Q: What surface of the target does the binder cover?

A: The target is a phosphoribosyltransferase domain-containing protein from an unclassified Spirochaetota bacterium. The binder, a nanobody, covers a helical stretch near its N-terminus and a neighboring loop from near its C-terminus.

Q: The target sequence is: MNNLNISYEMYVELCHELLGRVGSARNEYKAILCPLRGGFFLSYFMSVHLDLPISYIEISSYAGKEQRRFQIGIRPELVDGKFLLCDDIFDSGNTIRQIHSMYPHVQFDTICLVSKIKDAGVTYGFLAEKDQWVDFWWEVM

The starting nanobody is: DVQLVESGGGLVQPGGSLRLSCAASESIVSNYPMAWYRQGPGEQRELVAVIFLRGKTFYADSVKGRFTISRDNAKNMVYLLMSNLRPEDTAVYYCNRDAAGPWGQGTQVTVSS

A model of the two together, with the target as the first chain:
């Protein structure tokens, strides 16, 4: 019911908190993996601050009649190694699990600005209520 | 497992003030954004205030200008100073970094004449 509005200023604070959590591991990462479109802003921030290149993957989901489906656009080839996976929202985790299945040889540290669920495999900046609608400053232009 | 203990609630008249405290069992206050939430009778829990690691604060519109969140990292404590309280501020107040829990028992604030 309640909206969580992530202003530009709040987004900056979340980015810095995430940078503080993963920055010491910078040398472990080959690059950032950015799911488009949602991952763009966090990915760009981390790319600039960690001096890491970005690989982009176009992945979107839609509800099928009895199962969730994914539409895959750009699909990068990733070298073996560890990547920093950056997304805006971690909700069900389905998109992240799909990415992991596409790249079983790659290790990921996964970060997101906002999570709607607690998951040991994801570092988040802020945990929102499950029913809370999240609006980012770039979405309300 | 992190344990959170809220205190400082009570019965207060409209226009009054209270200071809520939150003690965390681990050093999470210096390592995560901390927030206060509240849940009124029959209502969903709502975010009231957030304090980030760099000290920036954010408030729900309904409490802006009346409530102040702060923290003491050395004591692993978070505070909510509430002033100019109104009957609609009546709720159980919780602190947490996580909206999904686990939640403490909370502290009851009742604003009634």
């Amino acid at each position: 019911m309640n909206n969580l509005n992530i202003s530009y200023e709040m987004y900056v604070e979340l980015c810095h908190e995430l940078l503080g959590r993963v920055g010491s591991a910078r040398n472990e990462y080959k690059a950032i993996l950015c799911p488009l479109r949602g991952g763009f802003f966090l990915s760009y921030f981390m790319s600039v601050h960690l001096d890491l290149p970005i690989s982009y993957i176009e992945i979107s989901s839609y509800a099928g009649k009895e199962q969730r489906r994914f539409q895959i656009g750009i699909r990068p080839e990733l070298v073996d190694g560890k990547f920093l996976l950056c997304d805006d929202i971690f909700d069900s985790g389905n998109t992240i699990r799909q990415i992991h299945s596409m790249y079983p040889h790659v290790q990921f540290d996964t970060i997101c600005l906002v999570s709607k669920i607690k998951d040991a495999g994801v570092t988040y900046g802020f945990l929102a209520e499950k029913d809370q609608w999240v609006d980012f400053w770039w979405e309300v232009m | 497992d992190v344990q959170l203990v809220e205190s400082g609630g009570g019965l207060v008249q409209p226009g009054g003030s209270l200071r809520l405290s939150c003690a965390a069992s681990e050093s999470i206050v210096s390592n995560y954004p901390m927030a206060w939430y509240r849940q009124g009778p029959g209502e969903q829990r709502e975010l009231v205030a957030v304090i980030f690691l760099r000290g920036k604060t954010f408030y729900a519109d309904s409490v802006k200008g009346r409530f102040t969140i702060s923290r003491d990292n050395a004591k692993n404590m978070v505070y909510l100073l509430m002033s100019n309280l109104r009957p609609e501020d009546t709720a159980v107040y919780y602190c947490n970094r996580d909206a999904a829990g686990p939640w403490g028992q909370g502290t009851q604030v009742t604003v009634s004449s």

How should I read the comparisons?

A: Each variant is compared with its parent, the best design up to that point. Residues are numbered sequentially along each chain, not by an antibody scheme. All structures and binding effects are computed, and none has been tested experimentally.

Q: What does Arg54Asp do in the nanobody's CDR2?

A: It is expected to hurt. Arg54 forms a salt bridge with the target's Glu13 and a hydrogen bond to its His16. The variant cannot be placed reliably, but aspartate would probably lose both and face Glu13 with a like charge.

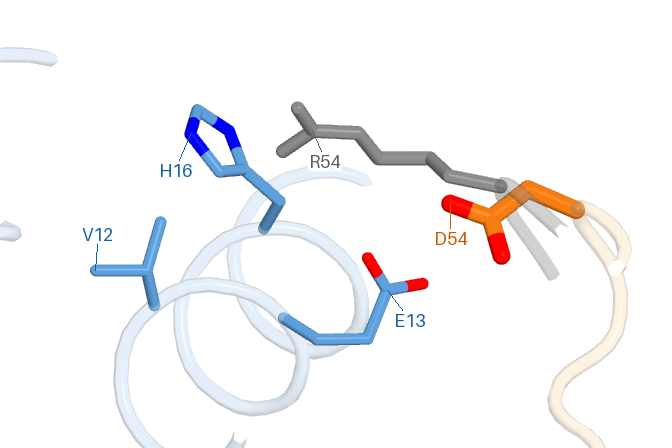
Arg54Asp near target Glu13 and His16, with the old side chain gray, the new one orange and target residues blue. Here and below, any dashes link polar atoms that lie close in one sampled model; a bond that most other predictions lack is treated as absent in the text.

Q: What about Phe52Asn with Arg54Pro, both in CDR2?

A: This variant ranks far lower. The parent's Phe52 lies against Met10, Glu13, Leu14 and Glu17 on the target helix. Asparagine gives up that broad nonpolar face, while proline removes the charge at 54. The pose is uncertain, and the two effects cannot be separated.

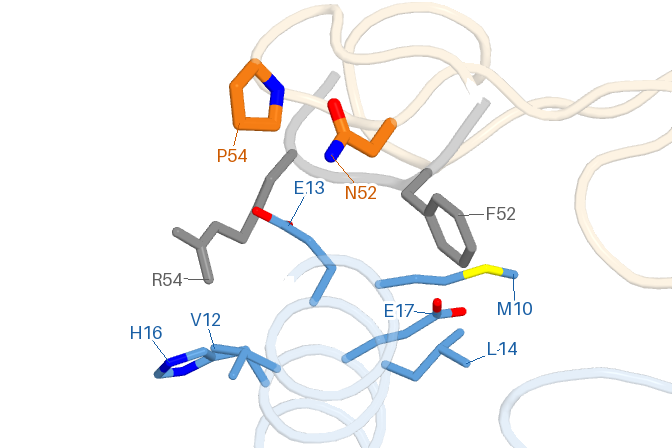
Phe52Asn and Arg54Pro beside target Met10, Glu13, Leu14, His16 and Glu17.

Q: And Phe52Ser with Leu53Thr?

A: The pair underperforms in silico. In the parent, Leu53 rests on the target's Glu17 and hydrogen-bonds to it through the backbone. Serine is too small to replace the neighboring Phe52 ring, a plausible cost, but no dependable pose emerges and neither mutation is isolated.

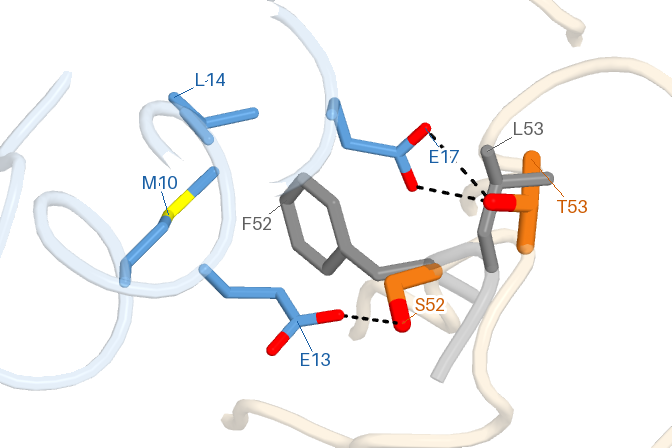
Phe52Ser and Leu53Thr with target Met10, Glu13, Leu14 and Glu17.

Q: How does Arg54Lys fare?

A: It ranks lower, although it keeps the positive charge. Its placement is unresolved. Arginine's longer reach and branched tip may be what let it engage the target's Glu13 and His16 together.

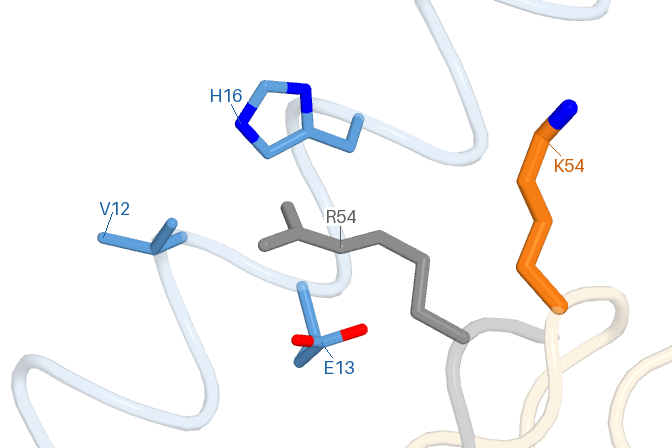
Arg54Lys near target Val12, Glu13 and His16.

Q: What happens with Tyr32Asp in CDR1?

A: The mutation is expected to hurt. Tyr32 leans on the target's Arg21. Aspartate could in principle pair with that arginine, but no trustworthy pose shows it doing so. A ring may suit this position better than a short acid.

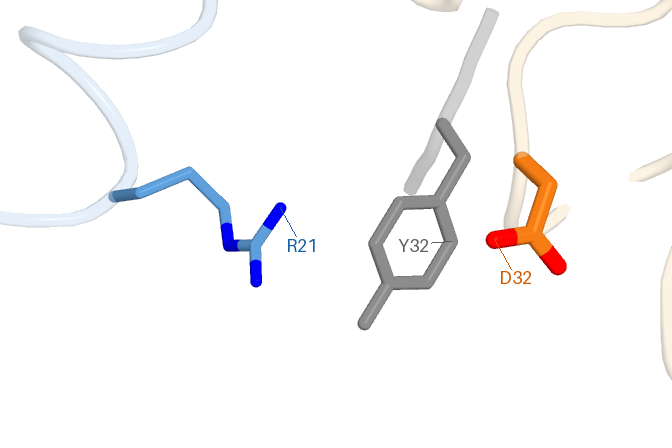
Tyr32Asp beside target Arg21.

Q: What about Pro33Ala in CDR1 with Asp98Gln in CDR3?

A: Together they outperform the parent in silico. Pro33 rests on the target's Glu17, whereas Ala33 makes a backbone hydrogen bond to it, something the freed amide hydrogen may allow.

Asp98 hydrogen-bonds to the target's Tyr124 and touches Leu127. Gln98 instead bonds to the backbones of Gly125 and Leu127 and touches Phe126, while the binder's Ala99 leaves target Ala128. The backbone bonds may explain the gain, though neither mutation can be credited alone. Both carry forward.

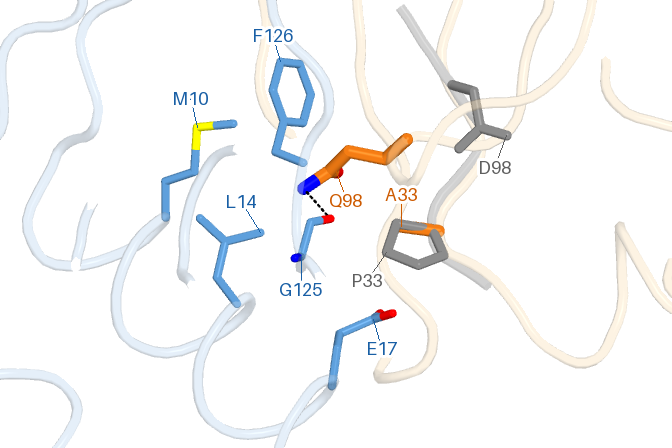
Pro33Ala and Asp98Gln near target Glu17, Gly125 and Phe126, with the old binder laid onto the new pose.

Q: What does Phe58Leu do in CDR2?

A: It ranks far lower. Phe58 covers the target's Glu9 and Met10. Leucine is also hydrophobic, so the drop suggests that the ring's size and flatness matter, although the variant's own contacts are uncertain.

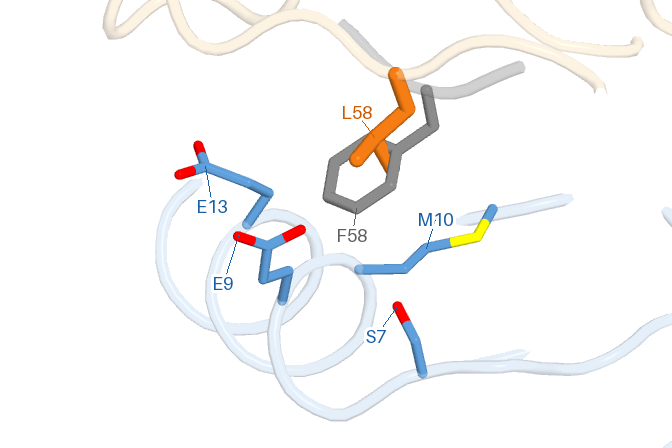
Phe58Leu near target Ser7, Glu9, Met10 and Glu13.

Q: And Phe52Asp?

A: It is expected to hurt badly, and the model settles on no clear arrangement. Aspartate would withdraw the ring from the target's Met10 and Leu14 and put a negative charge near Glu13 and Glu17. Both are likely costs.

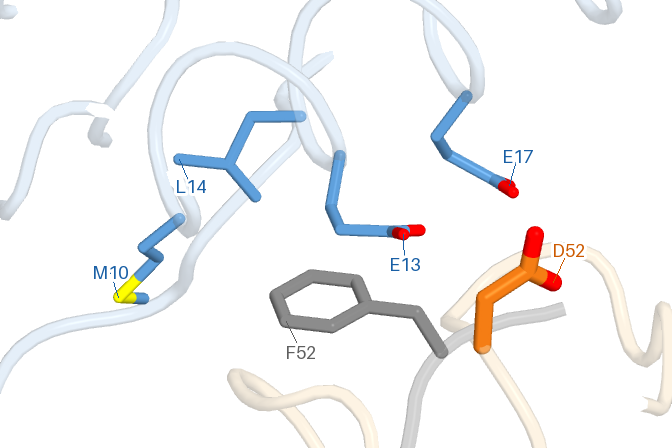
Phe52Asp among target Met10, Glu13, Leu14 and Glu17.

Q: How does Ala99Pro in CDR3 compare?

A: It ranks far higher and becomes the parent. Ala99 touches the target's Tyr124 and makes a backbone hydrogen bond to it. Proline gives up that bond but fits along Tyr124, Gly125 and Phe126.

Elsewhere, the binder's Tyr32 loses contact with Arg21, and its Gln98 with Phe126. The ring's close fit, perhaps helped by a stiffer CDR3, seems to outweigh these losses.

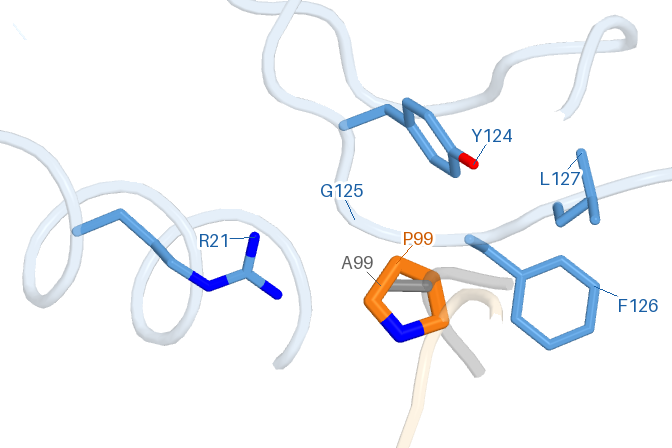
Ala99Pro beside target Tyr124, Gly125, Phe126 and Leu127.

Q: What about Arg54Tyr?

A: The variant underperforms by a wide margin in silico. Arg54 still pairs with the target's Glu13 and bonds to His16. Tyrosine offers bulk and a hydroxyl but cannot form a salt bridge. With its pose in doubt, that explanation is an inference, though it agrees with the other substitutions here.

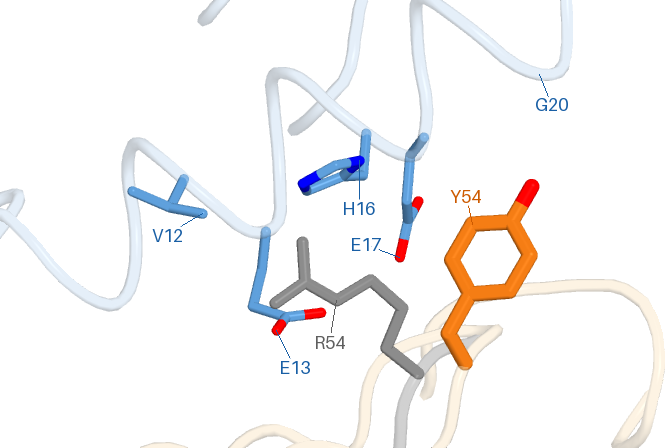
Arg54Tyr near target Glu13, His16 and Glu17.

Q: And Phe52Ser with Pro99Glu?

A: The combination ranks far lower. It removes the binder's Phe52 ring from the target helix and its Pro99 ring from the target loop, leaving polar side chains in both places. Either could be responsible, and the complex is too uncertain to say more.

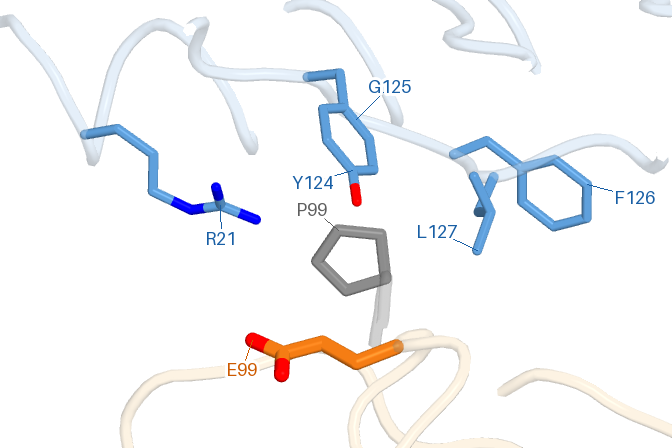
Pro99Glu near target Tyr124, Gly125 and Phe126, with the variant laid onto the earlier design's pose.

Q: What does Tyr32His do?

A: It ranks about level with the parent, so tyrosine stays. In this background, either ring only grazes the target's Glu17, which probably leaves little to gain or lose by the exchange.

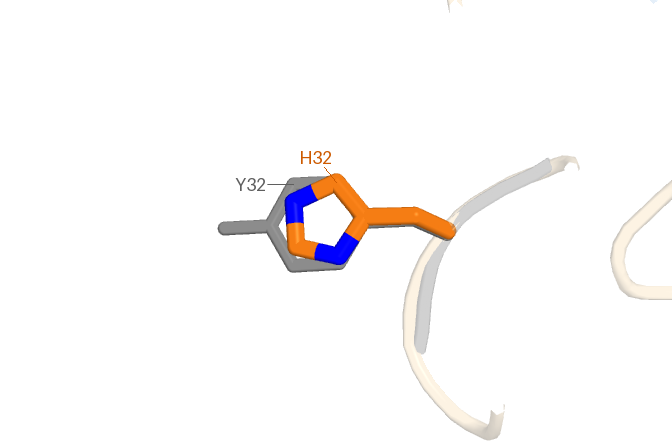
Tyr32His, with no target residue close enough to be drawn.

Q: How does Pro99Met fare?

A: It is expected to hurt considerably. Methionine keeps contact with the target's Phe126, reaches Leu4 and forms a backbone hydrogen bond with Leu127, while the binder's Tyr32 returns to Arg21. However, position 99 no longer touches Tyr124 or Gly125. Proline's compact, rigid shape appears to matter more than the new contacts.

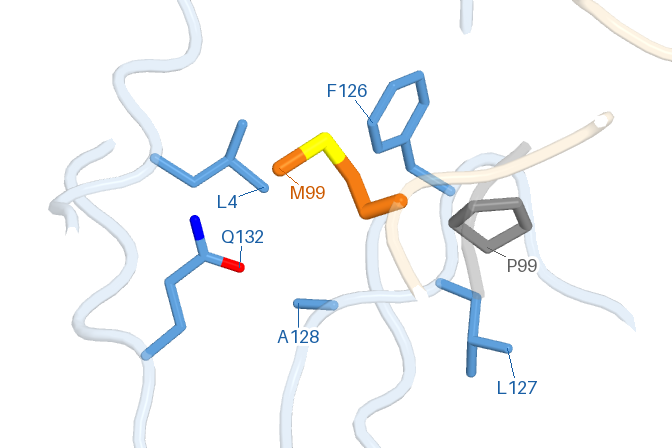
Pro99Met near target Leu4, Phe126 and Leu127, with the old binder laid onto the new pose.

Q: What about Leu53Thr on its own?

A: It outperforms the parent in silico and is kept. Threonine preserves leucine's contact and backbone hydrogen bond with the target's Glu17, and adds a side-chain hydrogen bond. A hydroxyl is a natural partner for a carboxylate, which likely explains the gain. This also points to serine as the problem in the earlier Phe52Ser and Leu53Thr pair, although the parent differed.

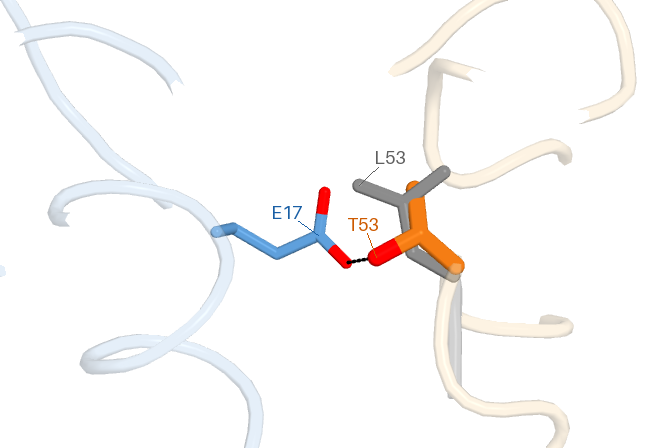
Leu53Thr beside target Glu17.

Q: And Phe52Leu?

A: It ranks far lower. Leucine still touches the target's Glu13 and Leu14 but misses Met10 and Glu17.

Other contacts shift too. The binder's Tyr37 gains a hydrogen bond to the backbone of Leu127, Phe58 meets Glu13, and Gln98 meets Phe126. Meanwhile its Pro99 leaves Gly125, and Ala100 leaves Lys118 and Tyr124. Hydrophobicity alone seems insufficient at 52, where the full ring may help seat the whole nanobody.

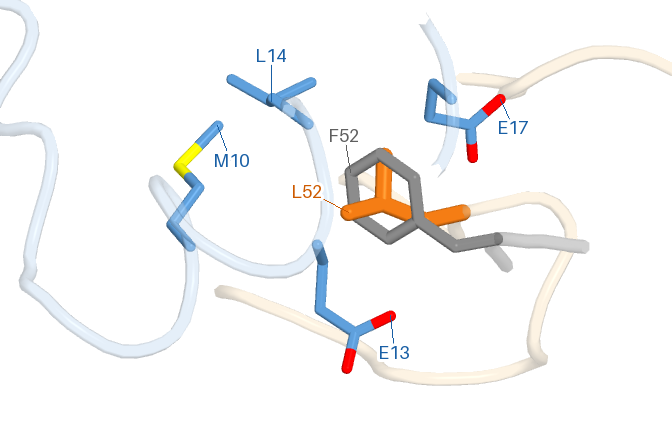
Phe52Leu with target Met10, Glu13, Leu14 and Glu17.

Q: Which design is best overall?

A: The one carrying Pro33Ala, Leu53Thr, Asp98Gln and Ala99Pro. It ranks far higher than the start, and its interface is predicted with confidence.

Its sequence is: DVQLVESGGGLVQPGGSLRLSCAASESIVSNYAMAWYRQGPGEQRELVAVIFTRGKTFYADSVKGRFTISRDNAKNMVYLLMSNLRPEDTAVYYCNRQPAGPWGQGTQVTVSS

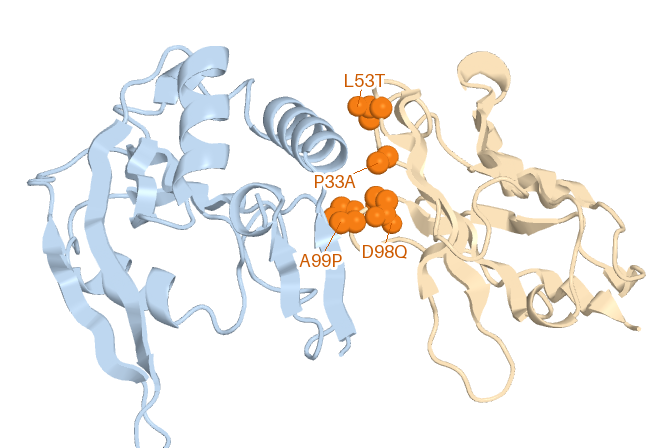
The final complex, with the target pale blue, the binder pale orange and side chains that differ from the start as orange spheres.

Q: What does this target want from a binder?

A: Along the target helix, the predictions favor aromatic rings at binder positions 52 and 58, with Phe52 spanning Met10, Glu13, Leu14 and Glu17, and Phe58 covering Glu9 and Met10. Beside them, they favor specific polar partners: threonine at 53 for Glu17, and arginine at 54 for Glu13 and His16.

Against the target loop, they favor a compact proline at 99, lying along Tyr124, Gly125 and Phe126. The binder's Leu47 also touches Phe126, and its Ala100 meets Lys118 and Tyr124, though neither is varied. Binder Tyr32 rests on Arg21 in the final model, but histidine appears tolerable there. Ala33 and Gln98 are supported only as a pair, and neither is among the final model's main contacts.

The predictions argue against aspartate at 32, 52 or 54, against shrinking either phenylalanine even to leucine, and against lysine or tyrosine in place of Arg54. They also disfavor trading Pro99 for a long, flexible side chain, even one that finds new contacts.